# A nanobody against a helical face of a dioxygenase LigA domain

A tryptophan lay in the middle of this binding site, its broad indole ring presented by a helix. Along the same helix, a tyrosine, a histidine and a lysine lay to one side and acidic residues to the other. The target was an extradiol ring-cleavage dioxygenase LigAB LigA subunit domain-containing protein from Chloroflexota, and the binder was a nanobody of 120 residues.

The target sequence, possibly one domain of the protein: MSVYAIHKLLWLSEEDSEFRARLQSDPEEAMKGFAFTAEEVQALRNGDVHTLHQWGVSNFLMRVMPMHGLFGMTNETYRERIGKESPRLQV

The starting nanobody: QVKLQQSGGGLVQPGGSLRLSCAASESFSRRYFAGWYRQAPGNQRELVATIDSRGNTDYADSVKGRFTISRDNAKNTVYLQMNNLEPGDTAVYYCNLMYLDSRRRAYGYWGQGTQVTVSS

Backbone model:
Amino acid sequence: MSVYAIHKLLWLSEEDSEFRARLQSDPEEAMKGFAFTAEEVQALRNGDVHTLHQWGVSNFLMRVMPMHGLFGMTNETYRERIGKESPRLQV
Amino acid sequence: QVKLQQSGGGLVQPGGSLRLSCAASESFSRRYFAGWYRQAPGNQRELVATIDSRGNTDYADSVKGRFTISRDNAKNTVYLQMNNLEPGDTAVYYCNLMYLDSRRRAYGYWGQGTQVTVSS
């Protein structure tokens, strides 16, 4: 499992405002530019920060998700999911 | 293009220490994300430690308290101090650097790899 691609997506969403806007408006299209596995796509799509954390994704990069509303994340859902068993949401 | 030159690996006994270095060939923006990864034979490459341009660090659970990532911005160099090494730390270690250039193009560069071997 490569956390590198997840780190790149999250880092770009913080540092590149054009990429961030694309990720916010059309996340499925934005993810096509990355070599994600189906598991990685599913975890991102569902905002499954618990699983991302278990895979070793940087805590500092994961905060980008609720900060910019990526994948529907809010500060409330982030707090719930990162601190407990993360629900797996199907989209 | 940026090149990352790694150094500092080698053979060490359990309980020993090594310091890995990863020097960038040229200066880059202050907006970056750097890390160390490792790959043992037959395994996938795994994350070891990360550092961002603000100095925030993160570590794999298996290395917390033993490894320290750091950066010398003036030298464009990232370090990994590895203390209390165990045989399970034996791997090829790779540094990675992500940054945006002046045209906002994103780059990810990998070092060439350096072998760390911990054996009695």

All the structures and outcomes here were computed, and none came from an experiment. Residues are numbered sequentially along each chain, without an antibody numbering scheme.

That tryptophan was the target's W11, and in the starting model the binder's F33, M98 and L100 lay against it. The binder's Y37, N96, M98 and W110 met the target's Y4, while its CDR2 reached the target's S58, N59 and F60. Every mutation was made in the binder, on the best design so far.

## CDR3 along the tryptophan helix

Step 1 combined Y99→E and A106→S in CDR3, and predicted affinity rose. Position 99 only grazed the target's W11, before and after. Position 106 went from brushing W11 and L12 to resting against L12. Elsewhere, the binder's Y37 gained a hydrogen bond to the target's H7, its F33 shifted from H7 to F60, and its R31 lost a salt bridge to E15. Neither mutation could be credited alone, and both were carried forward.

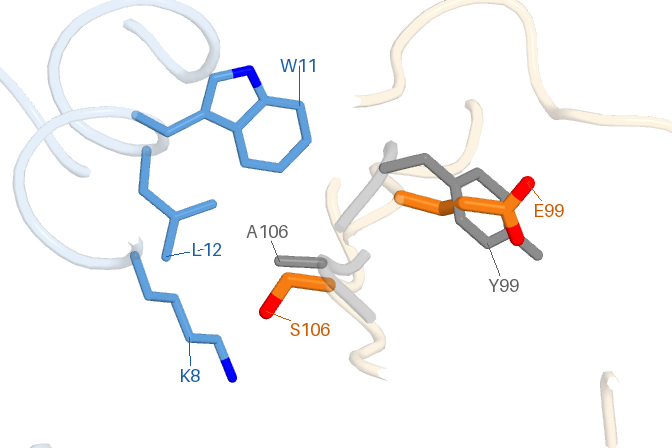
A106→S and Y99→E with the target's K8, W11 and L12, showing old side chains in gray, new ones in orange and target residues in blue. In every panel, a dashed line is a polar contact in that particular model; the description keeps to bonds found in a majority of the models.

In step 2, L100→Y came out behind in the prediction. The leucine had lain across the target's W11, E15 and D16, whereas the tyrosine kept W11 and D16 but left E15. The binder's Y37 also lost its hydrogen bond to H7. A large, rigid ring may have fitted this spot less comfortably than leucine, which stayed.

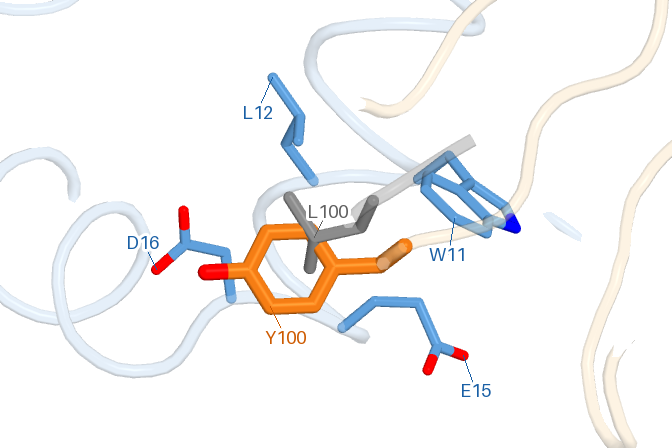
L100→Y with the target's W11, L12, E15 and D16.

Step 3 tried L100→N, and the calculation disfavored it. Asparagine made a hydrogen bond to the target's E15 but no longer lay against W11 or D16. It is close to leucine in size, so the likely lesson was chemical: a polar bond did not repay the loss of nonpolar cover on the indole.

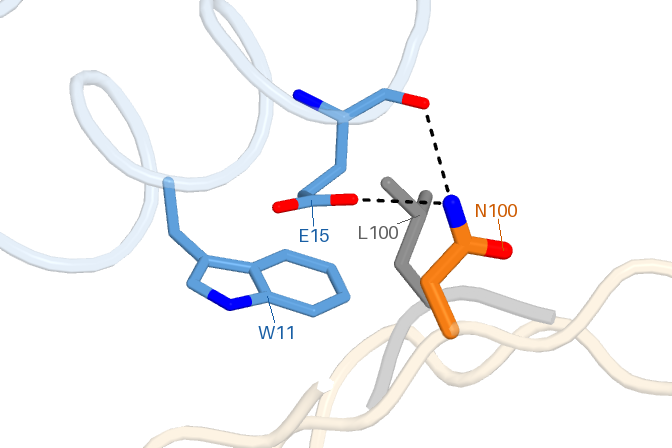
L100→N with the target's W11 and E15, the old binder laid onto the new pose.

## Around the target's Y4 and F60

With N96→S in step 4, predicted affinity fell. Both side chains touched the target's Y4, and the only contact lost was between the binder's F33 and the target's F60. The shorter serine may have filled the space beside Y4 less well, though the contacts did not settle this. Asparagine was retained.

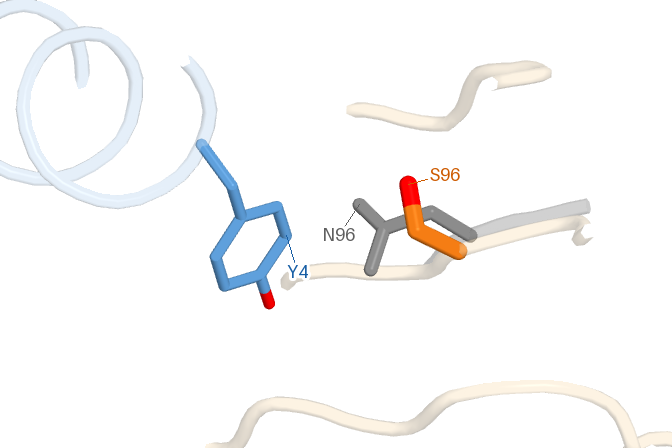
N96→S with the target's Y4.

Step 5, D58→P in CDR2, left predicted affinity about where it was. The aspartate had hydrogen-bonded to the target's S58 and to the backbone of N59 and F60. Proline kept only the contact with F60, while the binder's R104 gained a salt bridge to the target's E18. Those hydrogen bonds were perhaps worth little more than the bonds to water they replaced, or their loss was offset. The aspartate stayed.

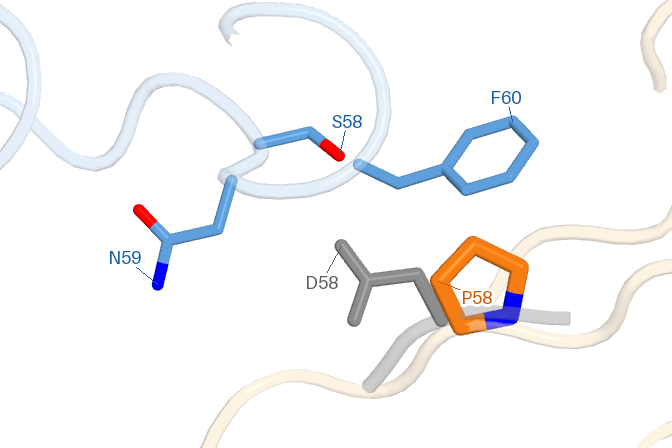
D58→P with the target's S58, N59 and F60.

For D52→N in step 6, the calculation had no real preference. Either residue only skimmed the target's F60, so removing the charge altered no contact, and the mutation was not kept.

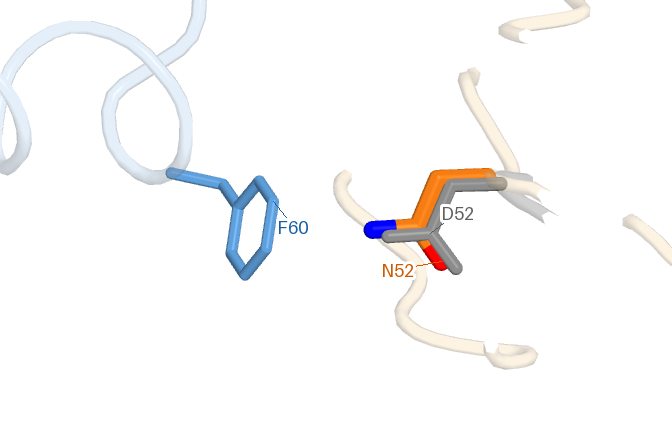
D52→N with the target's F60.

Step 7 made F33→L in CDR1, and this design came out ahead in the prediction. Phenylalanine had touched the target's W11, F60 and L61. Leucine kept W11 and L61 and let go of F60, while the binder's Y37 settled against the target's Y4. A smaller side chain that was still nonpolar may have let the two surfaces seat better. L33 joined the best design so far.

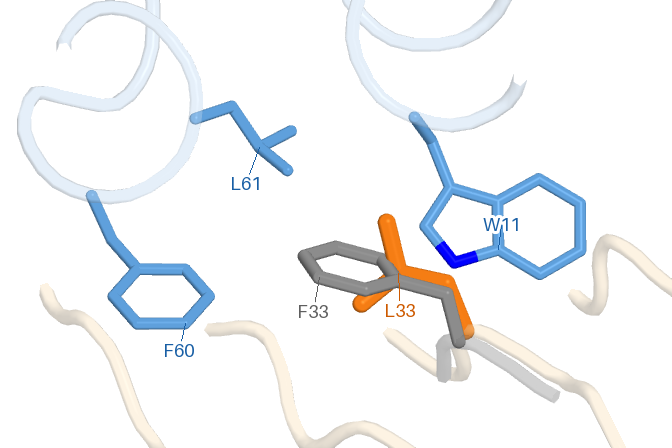
F33→L with the target's W11, F60 and L61.

Step 8 introduced G108→D in CDR3, which the calculation favored. Glycine, with no side chain, had hardly reached the target's Y4. Aspartate lay against Y4, hydrogen-bonded to it and formed a salt bridge with the target's K8. The binder's S106 also gained a hydrogen bond to K8, and its M98 gained contact with H7, although L33 slipped off L61. A short carboxylate seemed well matched to a tyrosine and a lysine one helical turn apart. D108 was carried forward.

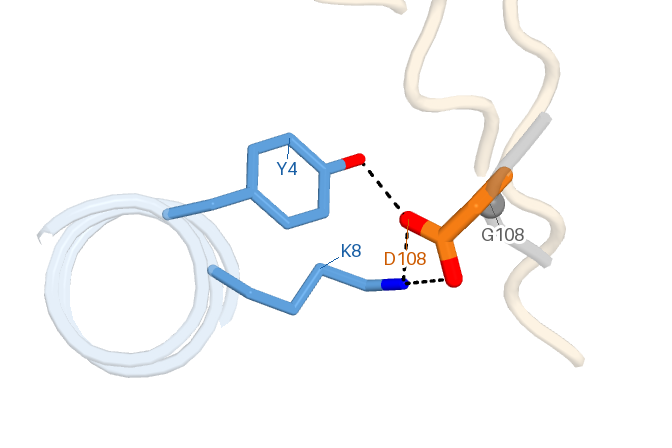
G108→D with the target's Y4 and K8.

## The rim of the interface

Step 9 paired D52→E with S106→N, and predicted affinity dropped. The longer glutamate now reached the target's F60. Asparagine at 106 lay against the target's L12 but gave up the serine's hydrogen bond to K8, and the binder's R104 lost its packing against D16. Losing the bond to K8 was a plausible cost, but so was bringing a charge up to a phenyl ring. The step could not separate them, and both mutations were dropped.

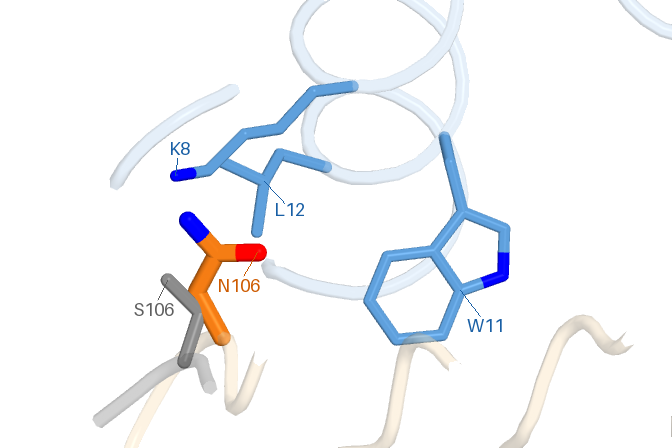
S106→N with the target's K8, W11 and L12.

Y107→F, in step 10, made no appreciable difference to the prediction. Both rings made only glancing contact with the target's K8, so the hydroxyl appeared to do little at the interface. Tyrosine remained.

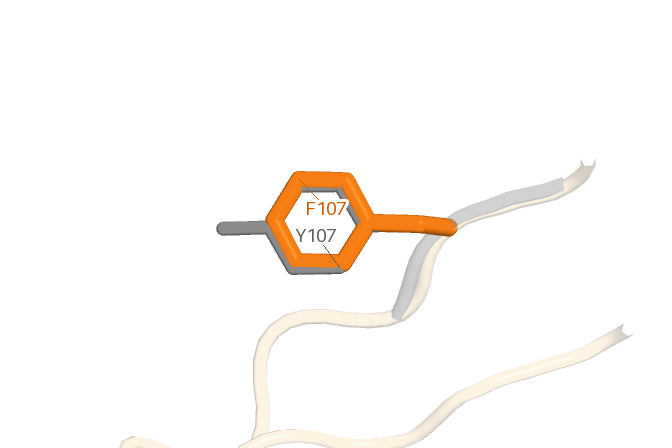
Y107→F, with no target residue close enough to be drawn.

In step 11, R104→N came out roughly level with the best design so far. Arginine had formed salt bridges with the target's D16 and E18, while asparagine merely touched D16. The binder's L100 also shifted from D16 to L12. Salt bridges at an edge compete with water and restrain a flexible side chain, which may be why these could be lost so cheaply. With nothing gained, R104 stayed.

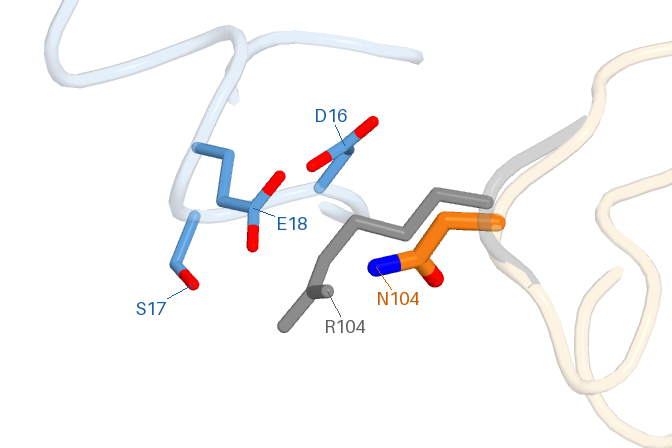
R104→N with the target's D16, S17 and E18.

Step 12 was L97→V, and predicted affinity held steady. Neither side chain did more than graze the target's Y4. The binder's L33 regained contact with the target's L61, to no evident benefit, and leucine was kept at 97.

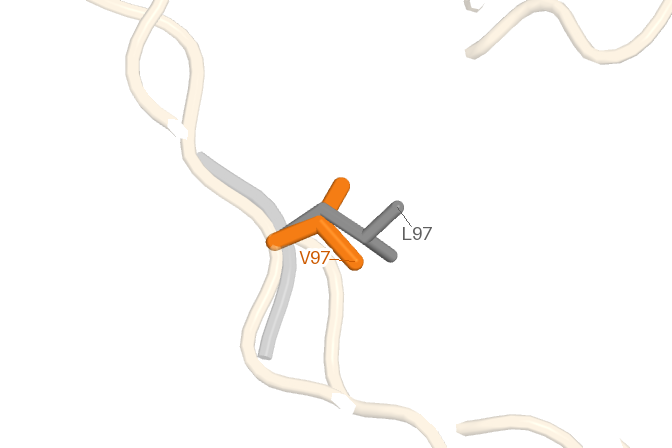
L97→V, with no target residue close enough to be drawn.

## The helix face from Y4 to D16

The calculation disfavored M98→Q in step 13. Methionine had stretched across the target's Y4, H7, K8 and W11. Glutamine kept the others but lost H7, and the binder's S106 lost its hydrogen bond to K8. The two side chains have similar reach, so the penalty probably came from placing a polar amide among rings where a nonpolar thioether had sat. M98 remained.

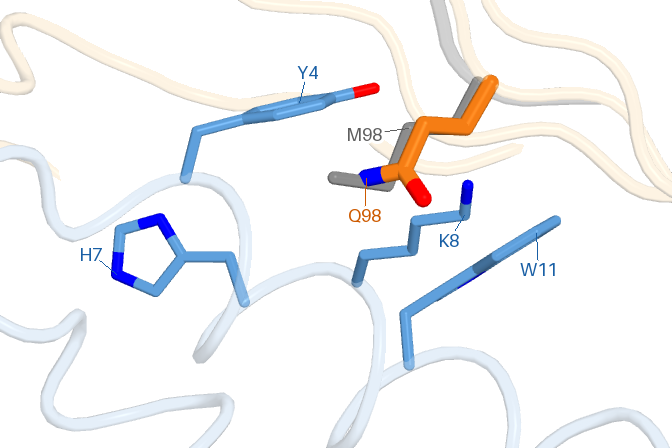
M98→Q with the target's Y4, H7, K8 and W11.

Step 14 brought together Y32→P and D108→E, and predicted affinity fell sharply. Glutamate kept the salt bridge to the target's K8 but lost the hydrogen bond to Y4. The binder's S106 also lost its bond to K8, and its Y37 left H7. Position 32 scarcely touched the target's W11 in either form, yet the neighboring R31 made new contacts with W11 and E15. Proline may have reshaped CDR1, the longer acid may have upset the arrangement around K8, or both. Neither mutation was kept.

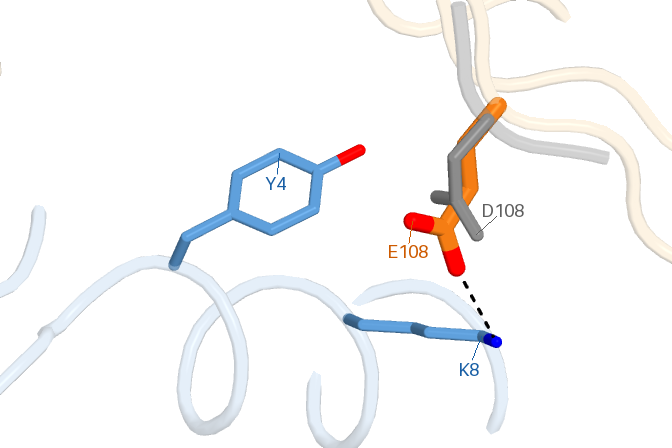
D108→E with the target's Y4 and K8.

In step 15, N96→W finished behind in the prediction. By this stage the asparagine both touched the target's Y4 and hydrogen-bonded to it. Tryptophan kept the contact without the bond, and the binder's Y37 lost its packing against H7. Taken with the earlier serine, this suggested a space suited to a mid-sized polar side chain, and N96 stayed.

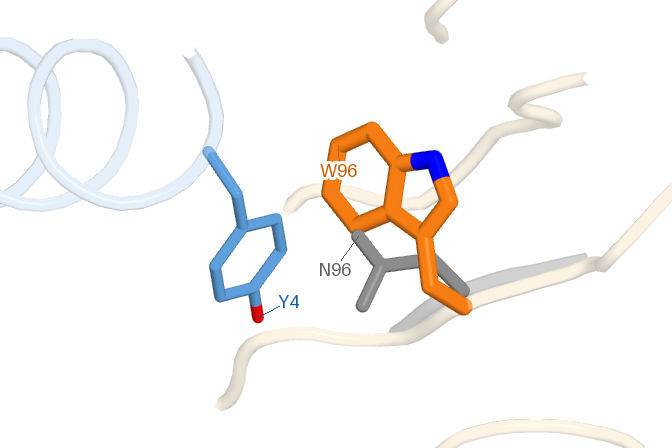
N96→W with the target's Y4.

Step 16, Y107→W, left the prediction essentially unchanged. Tyrosine had just brushed the target's K8, and tryptophan made no lasting contact with the target at all. The larger ring offered nothing and was not adopted.

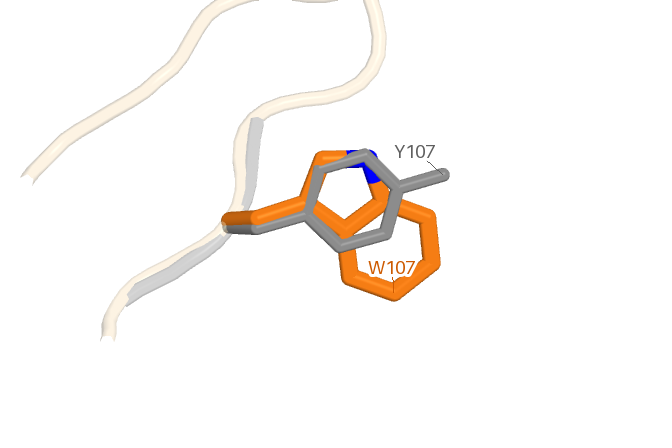
Y107→W, with no target residue close enough to be drawn.

Step 17 returned to L100→Y, now alongside L33 and D108, and predicted affinity again fell. This time tyrosine touched the same target residues as leucine: W11, E15 and D16. Around it, the binder's R31 took over from R54 as the salt-bridge partner of E15, and its R104 came away from D16. The ring seemed to crowd its neighbors, although step 11 had suggested that R104's salt bridges alone mattered little. Leucine was retained.

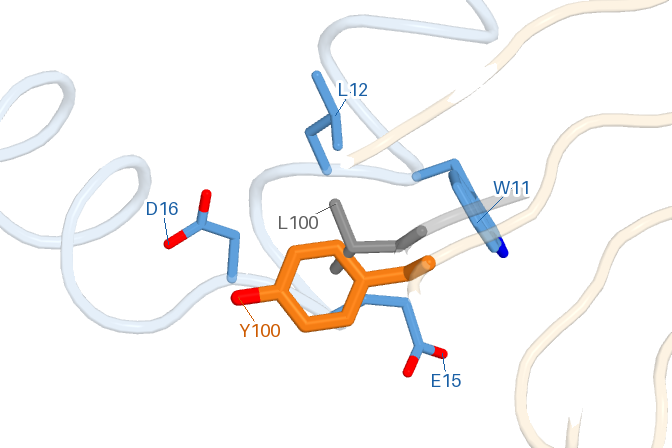
L100→Y with the target's W11, L12, E15 and D16.

With L100→A in step 18, the design came out far behind in the prediction. Alanine could barely reach the target's W11 and E15, and the binder's arginines rearranged just as they had with tyrosine. The much larger penalty therefore pointed to the lost packing itself. Across all the variants at 100, the position appeared to need nonpolar bulk of about leucine's size and shape, and L100 stayed.

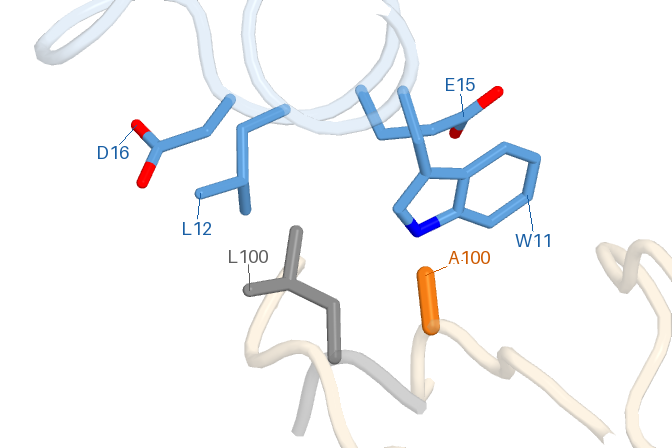
L100→A with the target's W11, L12, E15 and D16.

Step 19 combined L33→R with Y107→F, and the calculation strongly disfavored the pair. The model could no longer place the nanobody reliably on the target, so no new contacts could be trusted. Y107→F alone had been neutral on this same design, which made the arginine the likely cause. It would have put a long, charged side chain where leucine had rested on the target's W11. Both mutations were discarded.

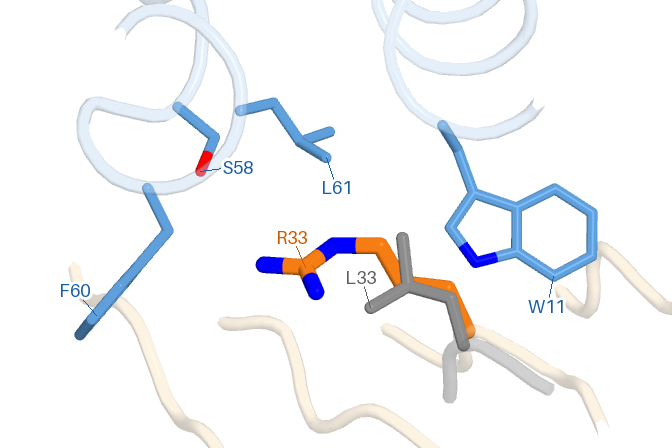
L33→R with the target's W11, S58, F60 and L61.

## The whole interface

The best design overall was the one from step 8, carrying F33→L, Y99→E, A106→S and G108→D. Its predicted affinity was far higher than that of the starting nanobody, and its interface was modelled with confidence.

Its sequence: QVKLQQSGGGLVQPGGSLRLSCAASESFSRRYLAGWYRQAPGNQRELVATIDSRGNTDYADSVKGRFTISRDNAKNTVYLQMNNLEPGDTAVYYCNLMELDSRRRSYDYWGQGTQVTVSS

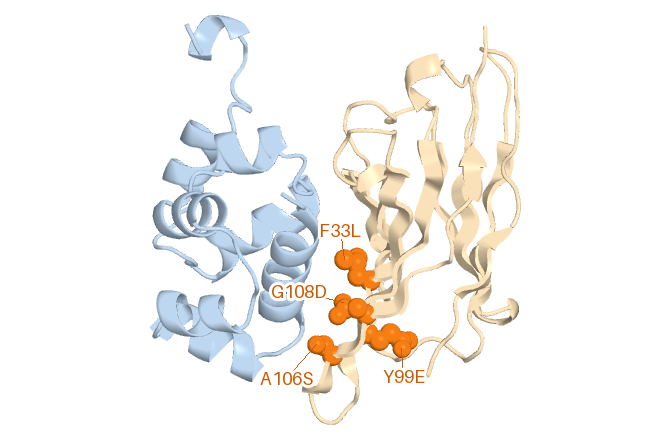
The final complex, with the target in pale blue, the binder in pale orange and the side chains that differ from the start as orange spheres.

What the predictions favored on this target was, first, mid-sized nonpolar side chains around its W11: leucine at binder positions 33 and 100, and methionine at 98, spanning the helix back to Y4. At the target's Y4 and K8, they favored compact polar partners, with aspartate at 108 engaging both and asparagine at 96 bonding to Y4. Serine at 106 added a bond to K8, though it was never tested alone. The framework's Y37 and W110 also lay against Y4, but were never varied.

The calculation was largely indifferent to the single mutations tried at binder positions 52, 58, 97, 104 and 107, even when they removed hydrogen bonds or salt bridges. It disfavored polar or charged side chains against the target's W11, a much smaller or an aromatic residue at 100, and either shrinking or enlarging the residue at 96. Proline at 32 together with glutamate at 108 was also a combination to avoid.